The target is a PaaI family thioesterase from Acidocella sp.

Target sequence: MNEADFAALRGAILALPYVRMLGFDITREDGDLRGQLPFAERLIGNPLVPALHGGVVAALLHFTAAAQVMREARMARLPRVFTCTIEYLASPDLRDSYASASIVTRTRRFANVRVSAWQPHSGKTIAAATMQFLTGQMD

Starting binder sequence: DDDDEERLAILYEELDKTDFEPDDGDTLRVDIIFDDDGFIDVRVTLISNDDDDDEKVIKEFTIPVFREN

This is the structural model for those sequences.
Amino acid sequence: MNEADFAALRGAILALPYVRMLGFDITREDGDLRGQLPFAERLIGNPLVPALHGGVVAALLHFTAAAQVMREARMARLPRVFTCTIEYLASPDLRDSYASASIVTRTRRFANVRVSAWQPHSGKTIAAATMQFLTGQMD
Amino acid sequence: DDDDEERLAILYEELDKTDFEPDDGDTLRVDIIFDDDGFIDVRVTLISNDDDDDEKVIKEFTIPVFREN
């Protein structure tokens, strides 16, 4: 993926106000895409619980998976999701989080994506998901 | 389109309101279906680490996605 194609992909994702509110970003790491969710206090819903909200962890997984589908299927817009299965595996500390995704199966109609999120300082995988996106025409 | 962003924002705000903490070796599994009518069905299942066959649905809900126009 060249720089112009990556910039367009990143620009399409960051055009979403919700993505900007999260502080989510996408980067390239060794020719692959990586989701980033820098810690910010707005990502804590209950100040008495020292953990990130599950919803923001789910969003990190989702947008990372969607970016991988956009790259693989050469899409200009976020693909529509129709199913997700998310497993919350460990409590997410108040630290930066990252995610990466791989395409498990792709047809003309859909893509099945595996995505996981982790926090480097603890070595924890905090959540993982399998998601299905619509990728193309039904013909 | 804006419908997809709106649906996602509503979903994740509702997940933020759900108390789900995967502690003591348990796994929390969240199954989400985005149906063609715009509703989002959510099922939360607790999977016990001590008994892999012991799954318990602890929460289910549906999020209506409204379009005023």

All structures and effects on binding were predicted by a model, and nothing was measured at the bench.

## Candidate 1: E5→Y and I32→M

Together, E5→Y and I32→M were predicted to be strongly unfavorable for binding. In the starting binder, E5 of the first helix lay against target L16 and P17 and hydrogen-bonded to the backbone of target Y18. I32, in the binder's first strand, rested on target C84 and paired with its backbone. The mutant could not be placed reliably, so neither mutation could be singled out. The starting design remained the incumbent, the best design so far.

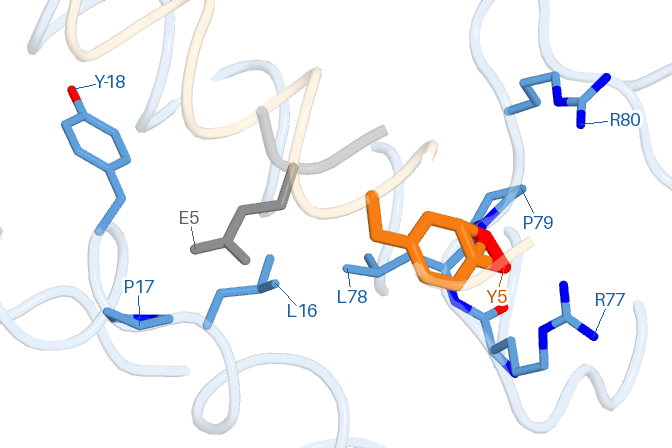
E5→Y near target L16, P17 and Y18, with the old side chain in gray, the new one in orange and target residues in blue. Dashes in these pictures mark polar contacts in a single prediction; only those that persist from model to model count as bonds in the text.

## Candidate 2: P22→S and I33→V

The bottom line on P22→S and I33→V was essentially unchanged predicted binding. Serine gave up the contact that the binder's loop proline had made with target A90. Strand position 33 only grazed the target with either side chain, around F82. Neither original side chain seemed essential, and the incumbent stayed.

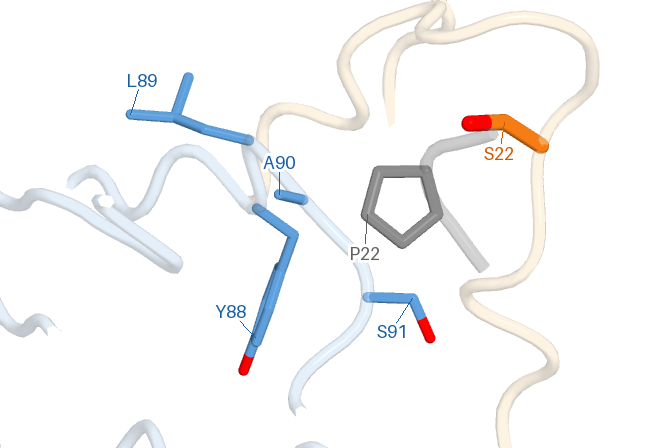
P22→S beside target Y88, L89, A90 and S91.

## Candidate 3: Y12→K and I32→Y

With Y12→K and I32→Y, predicted binding weakened sharply. The binder's helical Y12 had nestled among target Y18, G55, A58, A59 and H62, hydrogen-bonding to the histidine. A charged lysine might suit that largely nonpolar pocket poorly, and tyrosine might crowd target C84. With no trustworthy pose, both ideas remained conjecture, and the pair was dropped.

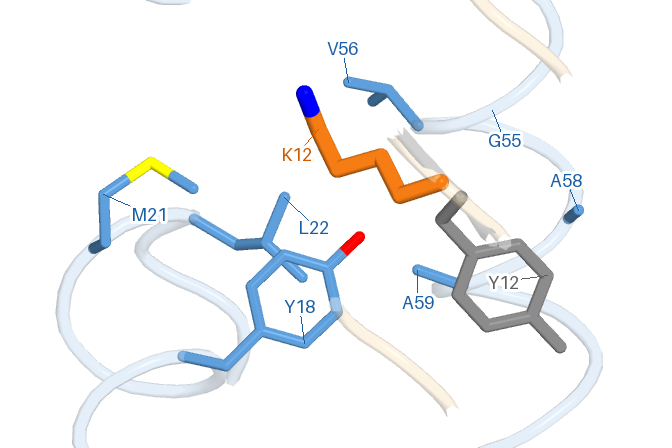
Y12→K among target Y18, G55, A58 and A59.

## Candidate 4: D4→E and D16→N

In this model, D4→E and D16→N appeared to leave the binder better at binding the target. Both lay in the first helix. The longer E4 traded a salt bridge with target R80 for packing against it, and reached the backbone of target V81 with a hydrogen bond. Binder R7 gained a bond to that backbone too.

N16 kept the aspartate's contacts with target H53 and G55, adding hydrogen bonds to the V56 backbone and, through its own backbone, to H53. A neutral amide can both donate and accept hydrogen bonds and is cheaper to bury than a carboxylate, which may have helped. The mutations shared the credit, and this candidate became the incumbent.

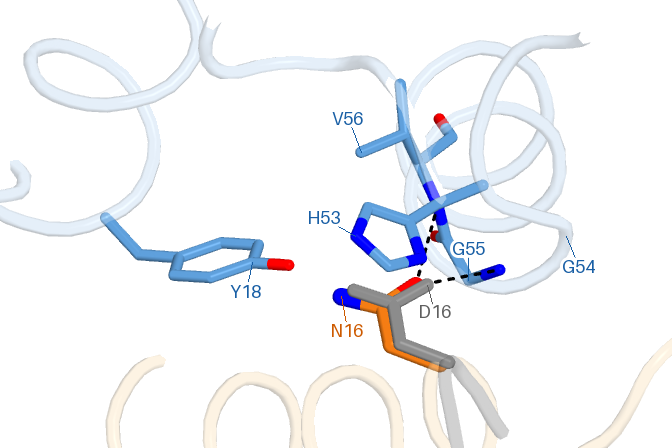
D16→N beside target H53, G54, G55 and V56.

## Candidate 5: I32→T

I32→T was computed to be unfavorable for binding. Isoleucine had paired with target C84, whereas threonine paired with F82 and hydrogen-bonded to the V81 backbone. The binder shifted, and its E5 lost hold of target Y18. Both side chains are β-branched and suit strands, so the loss of nonpolar bulk or the new hydroxyl probably let the strand slip out of register. The incumbent was kept.

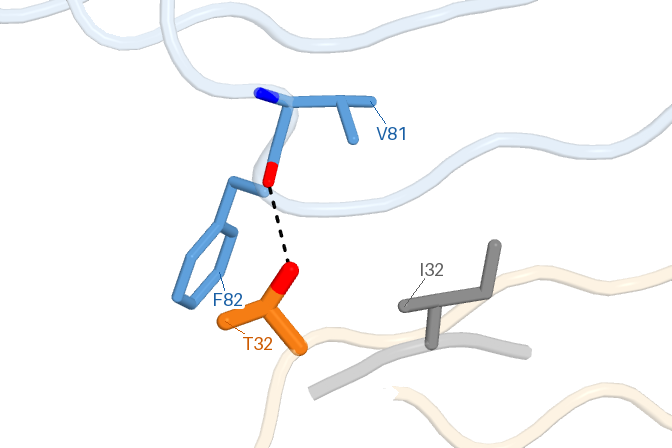
I32→T near target V81 and F82, with the old binder laid onto the new pose.

## Candidate 6: L11→Y

For L11→Y, the bottom line was much poorer predicted binding. The binder's helical L11 had made no lasting contact with the target, yet the mutant yielded no dependable pose. The contacts did not explain this, and the mutation was set aside.

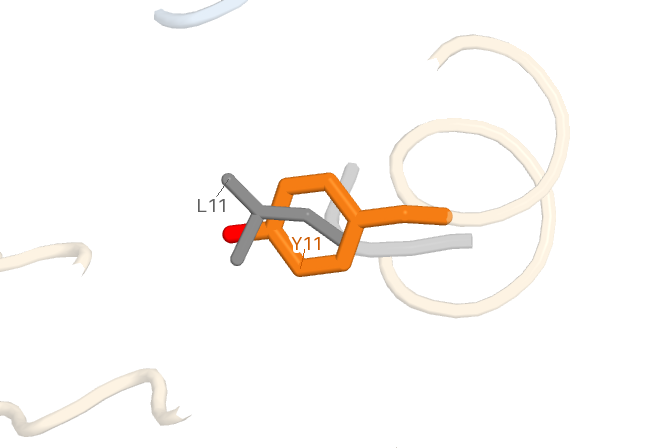
L11→Y, with no target residue close enough to be drawn.

## Candidate 7: L28→V

With L28→V, modelled binding held steady. This binder strand position kept its backbone pairing with target Y88, and valine added packing against that residue, while binder E21 lost contact with target A51. The backbone pairing probably mattered more than the choice between these aliphatic side chains. The incumbent stood.

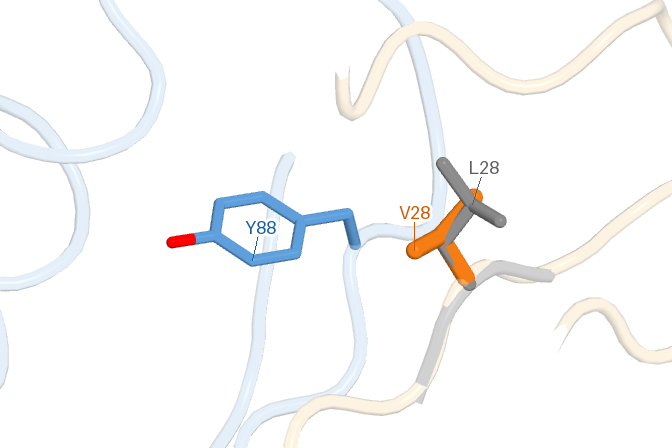
L28→V next to target Y88.

## Candidate 8: L11→Y and Y12→F

The combination of L11→Y and Y12→F appeared, in this model, to make the binder better at binding. F12 gave up the hydrogen bond to target H62 but kept packing against Y18, A58, A59 and H62, and added F63. Binder Y11 only brushed target C84 and I86, while binder I32 gained contact with I86.

Since L11→Y alone had fared badly, removing the neighboring hydroxyl evidently changed its effect, perhaps by letting the ring at position 12 settle differently. Y12→F was not tested alone, so its independent value was unknown. Both mutations entered the incumbent.

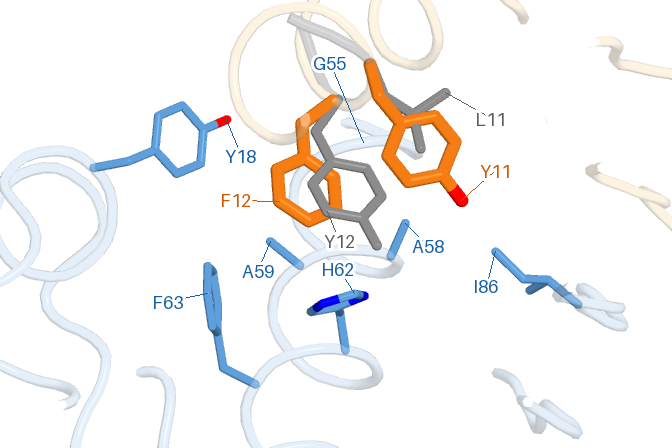
Y12→F and L11→Y with target Y18, A58, A59, H62, F63 and I86.

## Candidate 9: T27→I and I32→T

T27→I with I32→T was predicted to be highly unfavorable for binding. Binder T32 again paired with target F82 in place of C84, and the pose moved. At the start of the strand, I27 left target E87 and L89 and merely skimmed T85 and I86, while binder F12 lost target A58. The resemblance to candidate 5 pointed toward I32→T, and neither mutation was kept.

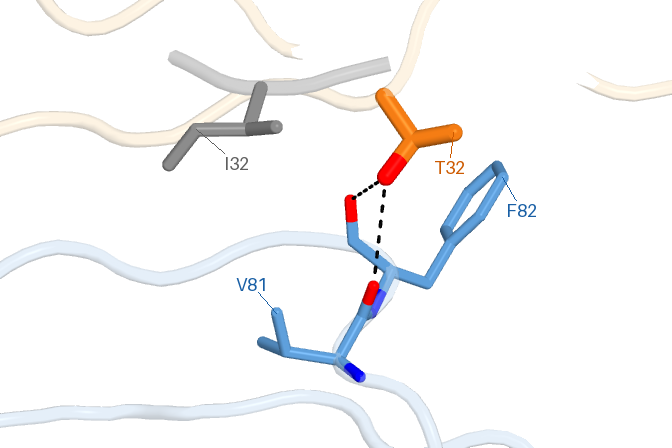
I32→T by target V81 and F82, with the old binder overlaid on the new pose.

## Candidate 10: L8→Y and T27→Y

The bottom line on L8→Y and T27→Y was far poorer computed binding. In the binder's helix, Y8 retained leucine's contact with target H62, added F63 and L78, and hydrogen-bonded to the P79 backbone. Y27 kept target E87 but lost L89. Elsewhere, binder A9 came off target Y18 and binder I32 came off target I86. Either ring might have disturbed the fit, and the added contacts evidently did not compensate. The incumbent remained.

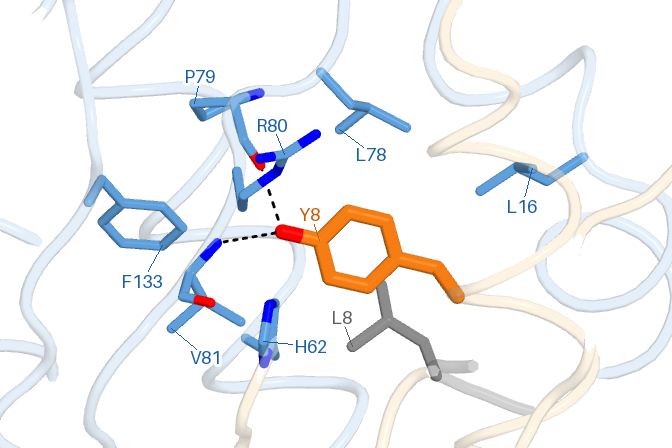
L8→Y among target H62, L78, P79 and R80.

## Candidate 11: T27→I

With T27→I alone, predicted binding stayed about level. Isoleucine lay against target E87 and L89 just as threonine had, suggesting that the hydroxyl was dispensable. This strengthened the case against I32→T in candidate 9, but did not change the incumbent.

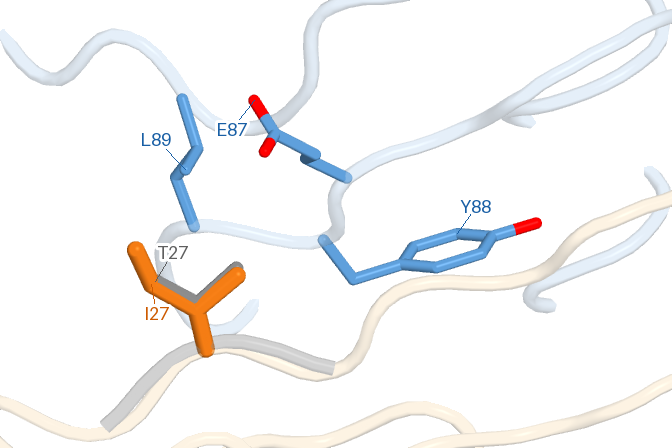
T27→I alongside target E87, Y88 and L89.

## Candidate 12: L8→G

In the model, L8→G left the binder much worse at binding the target. Glycine lost the leucine's contact with target H62, and nearby binder E4 and E5 lost their packing on target R80 and L16. Glycine leaves a gap and destabilizes helices, and either effect could have loosened this end of the interface. L8 was retained.

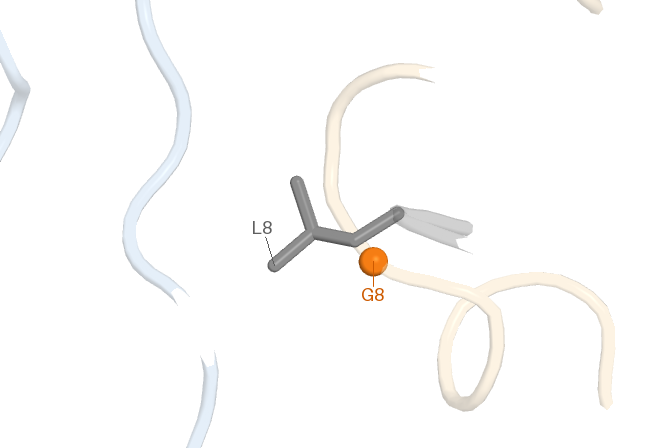
L8→G, with the old binder laid onto the new pose and no target residue near enough to draw.

## Candidate 13: R7→T and F12→L

R7→T plus F12→L was predicted to be unfavorable for binding. Despite their like charges, binder R7 had packed against target R80, and it had also hydrogen-bonded to the V81 backbone. The short threonine did neither. Binder L12 touched the same target residues as phenylalanine, but the pose shifted and binder N16 lost its packing on target H53. Either the shorter reach at 7 or poorer pocket filling at 12 could have been responsible, and both mutations were discarded.

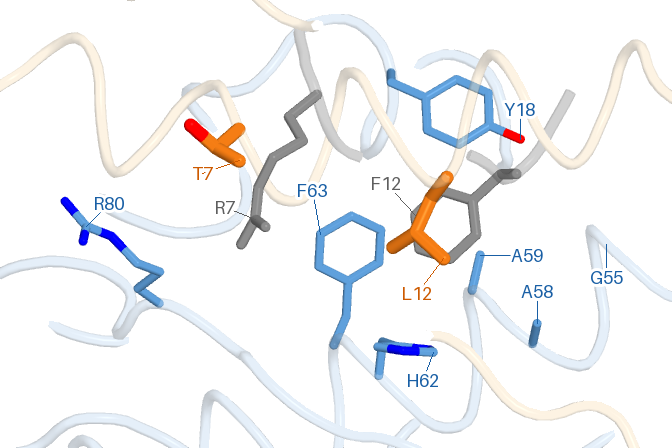
F12→L and R7→T with target Y18, A58, A59, H62, F63 and R80.

## Candidate 14: L15→K and E21→P

For L15→K and E21→P, the bottom line was a steep fall in predicted binding. The binder's helical L15 had lightly touched target G55, A58 and Y88, and its loop residue E21 had rested on target V49 and A51. No reliable complex emerged. Lysine may have brought charge into a nonpolar spot, or proline may have overconstrained the loop. The incumbent was unchanged.

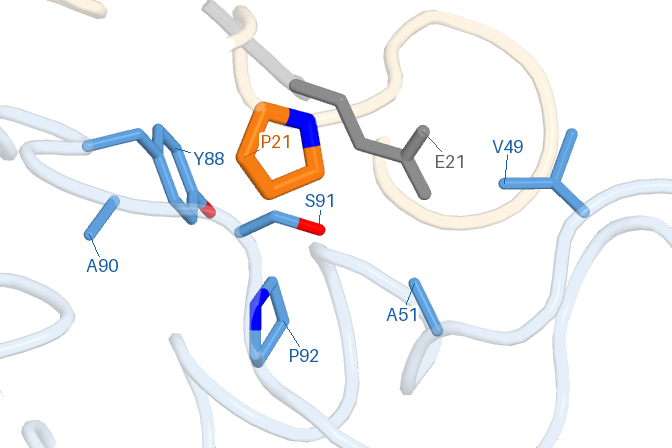
E21→P near target V49, A51, S91 and P92.

## Candidate 15: E21→S

With E21→S, modelled binding improved. The binder's loop residue left target V49 and A51 and settled against S91. A small, uncharged, polar side chain plausibly fitted here more easily than a glutamate beside nonpolar groups. This candidate became the incumbent.

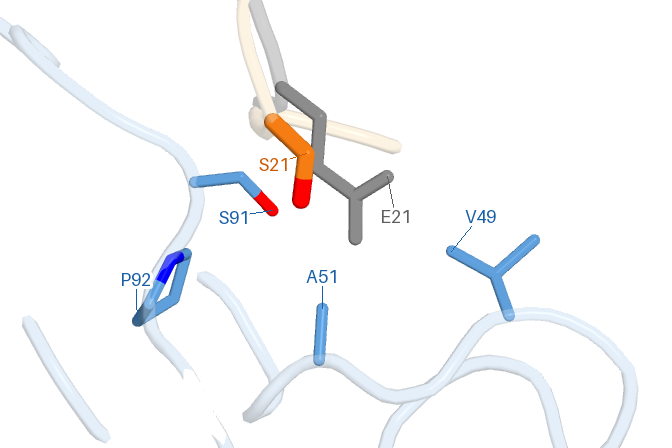
E21→S with target V49, A51, S91 and P92.

## Candidate 16: I32→T

In this model, I32→T appeared to leave the updated binder far worse at binding. Threonine abandoned target C84 and I86 and once more paired with F82. In the shifted pose, binder E4 lost its bond to the target V81 backbone, and binder F12 lost target A58. The gains made elsewhere had not prevented the slip, so I32 stayed.

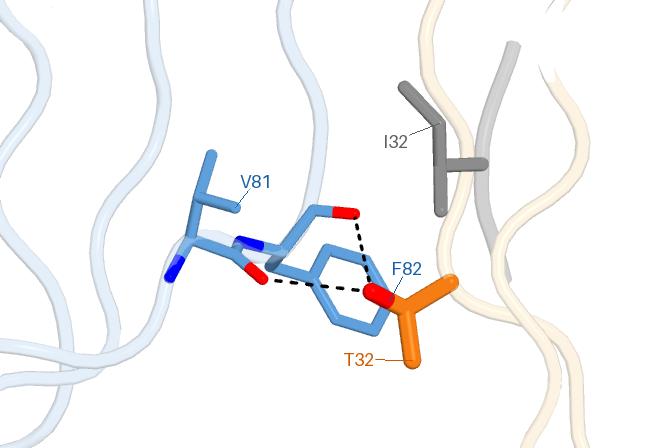
I32→T beside target V81 and F82, with the old binder superimposed on the new pose.

## The final design

The best design overall was candidate 15, carrying D4→E, L11→Y, Y12→F, D16→N and E21→S. Its interface was modelled with confidence, and its predicted binding was far better than that of the starting design.

Final binder sequence: DDDEEERLAIYFEELNKTDFSPDDGDTLRVDIIFDDDGFIDVRVTLISNDDDDDEKVIKEFTIPVFREN

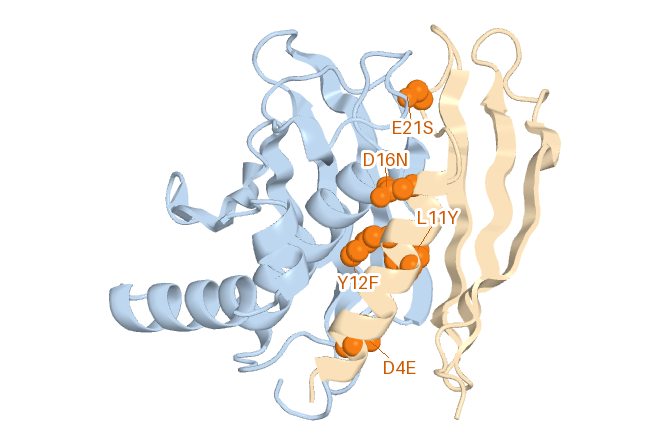
The whole final complex, with the target in pale blue, the binder in pale orange and side chains that differ from the start as orange spheres.

## What the predictions favored

The predictions favored a binder that paired a strand with the target's strand while laying a helix across its neighboring helices. Binder L28, V30, I32 and F34 made backbone hydrogen bonds with target Y88, I86, C84 and F82, respectively. Isoleucine at 32 appeared to hold that register, whereas position 27 tolerated threonine or isoleucine, and position 28 leucine or valine.

On the binder's helix, the preferred side chains were leucine at 8 against target H62 and phenylalanine at 12, alongside Y11, in the pocket formed by target Y18, A58, A59, H62 and F63. Polar residues flanked this core. The long side chains of binder E4 and R7 reached target R80 and V81, with E4 forming a salt bridge to R80 in the final model, and neutral N16 bonded to the target backbone at G55 and V56. The binder's loop did best with a small serine at 21.

The clearest changes to avoid were threonine at binder position 32, glycine at 8, and tyrosine at 11 while 12 was still tyrosine. Lysine at 12 or 15, proline at 21, and tyrosine at 5, 8, 27 or 32 were also suspect, as were M32, T7 and L12, although each was tested only alongside another mutation.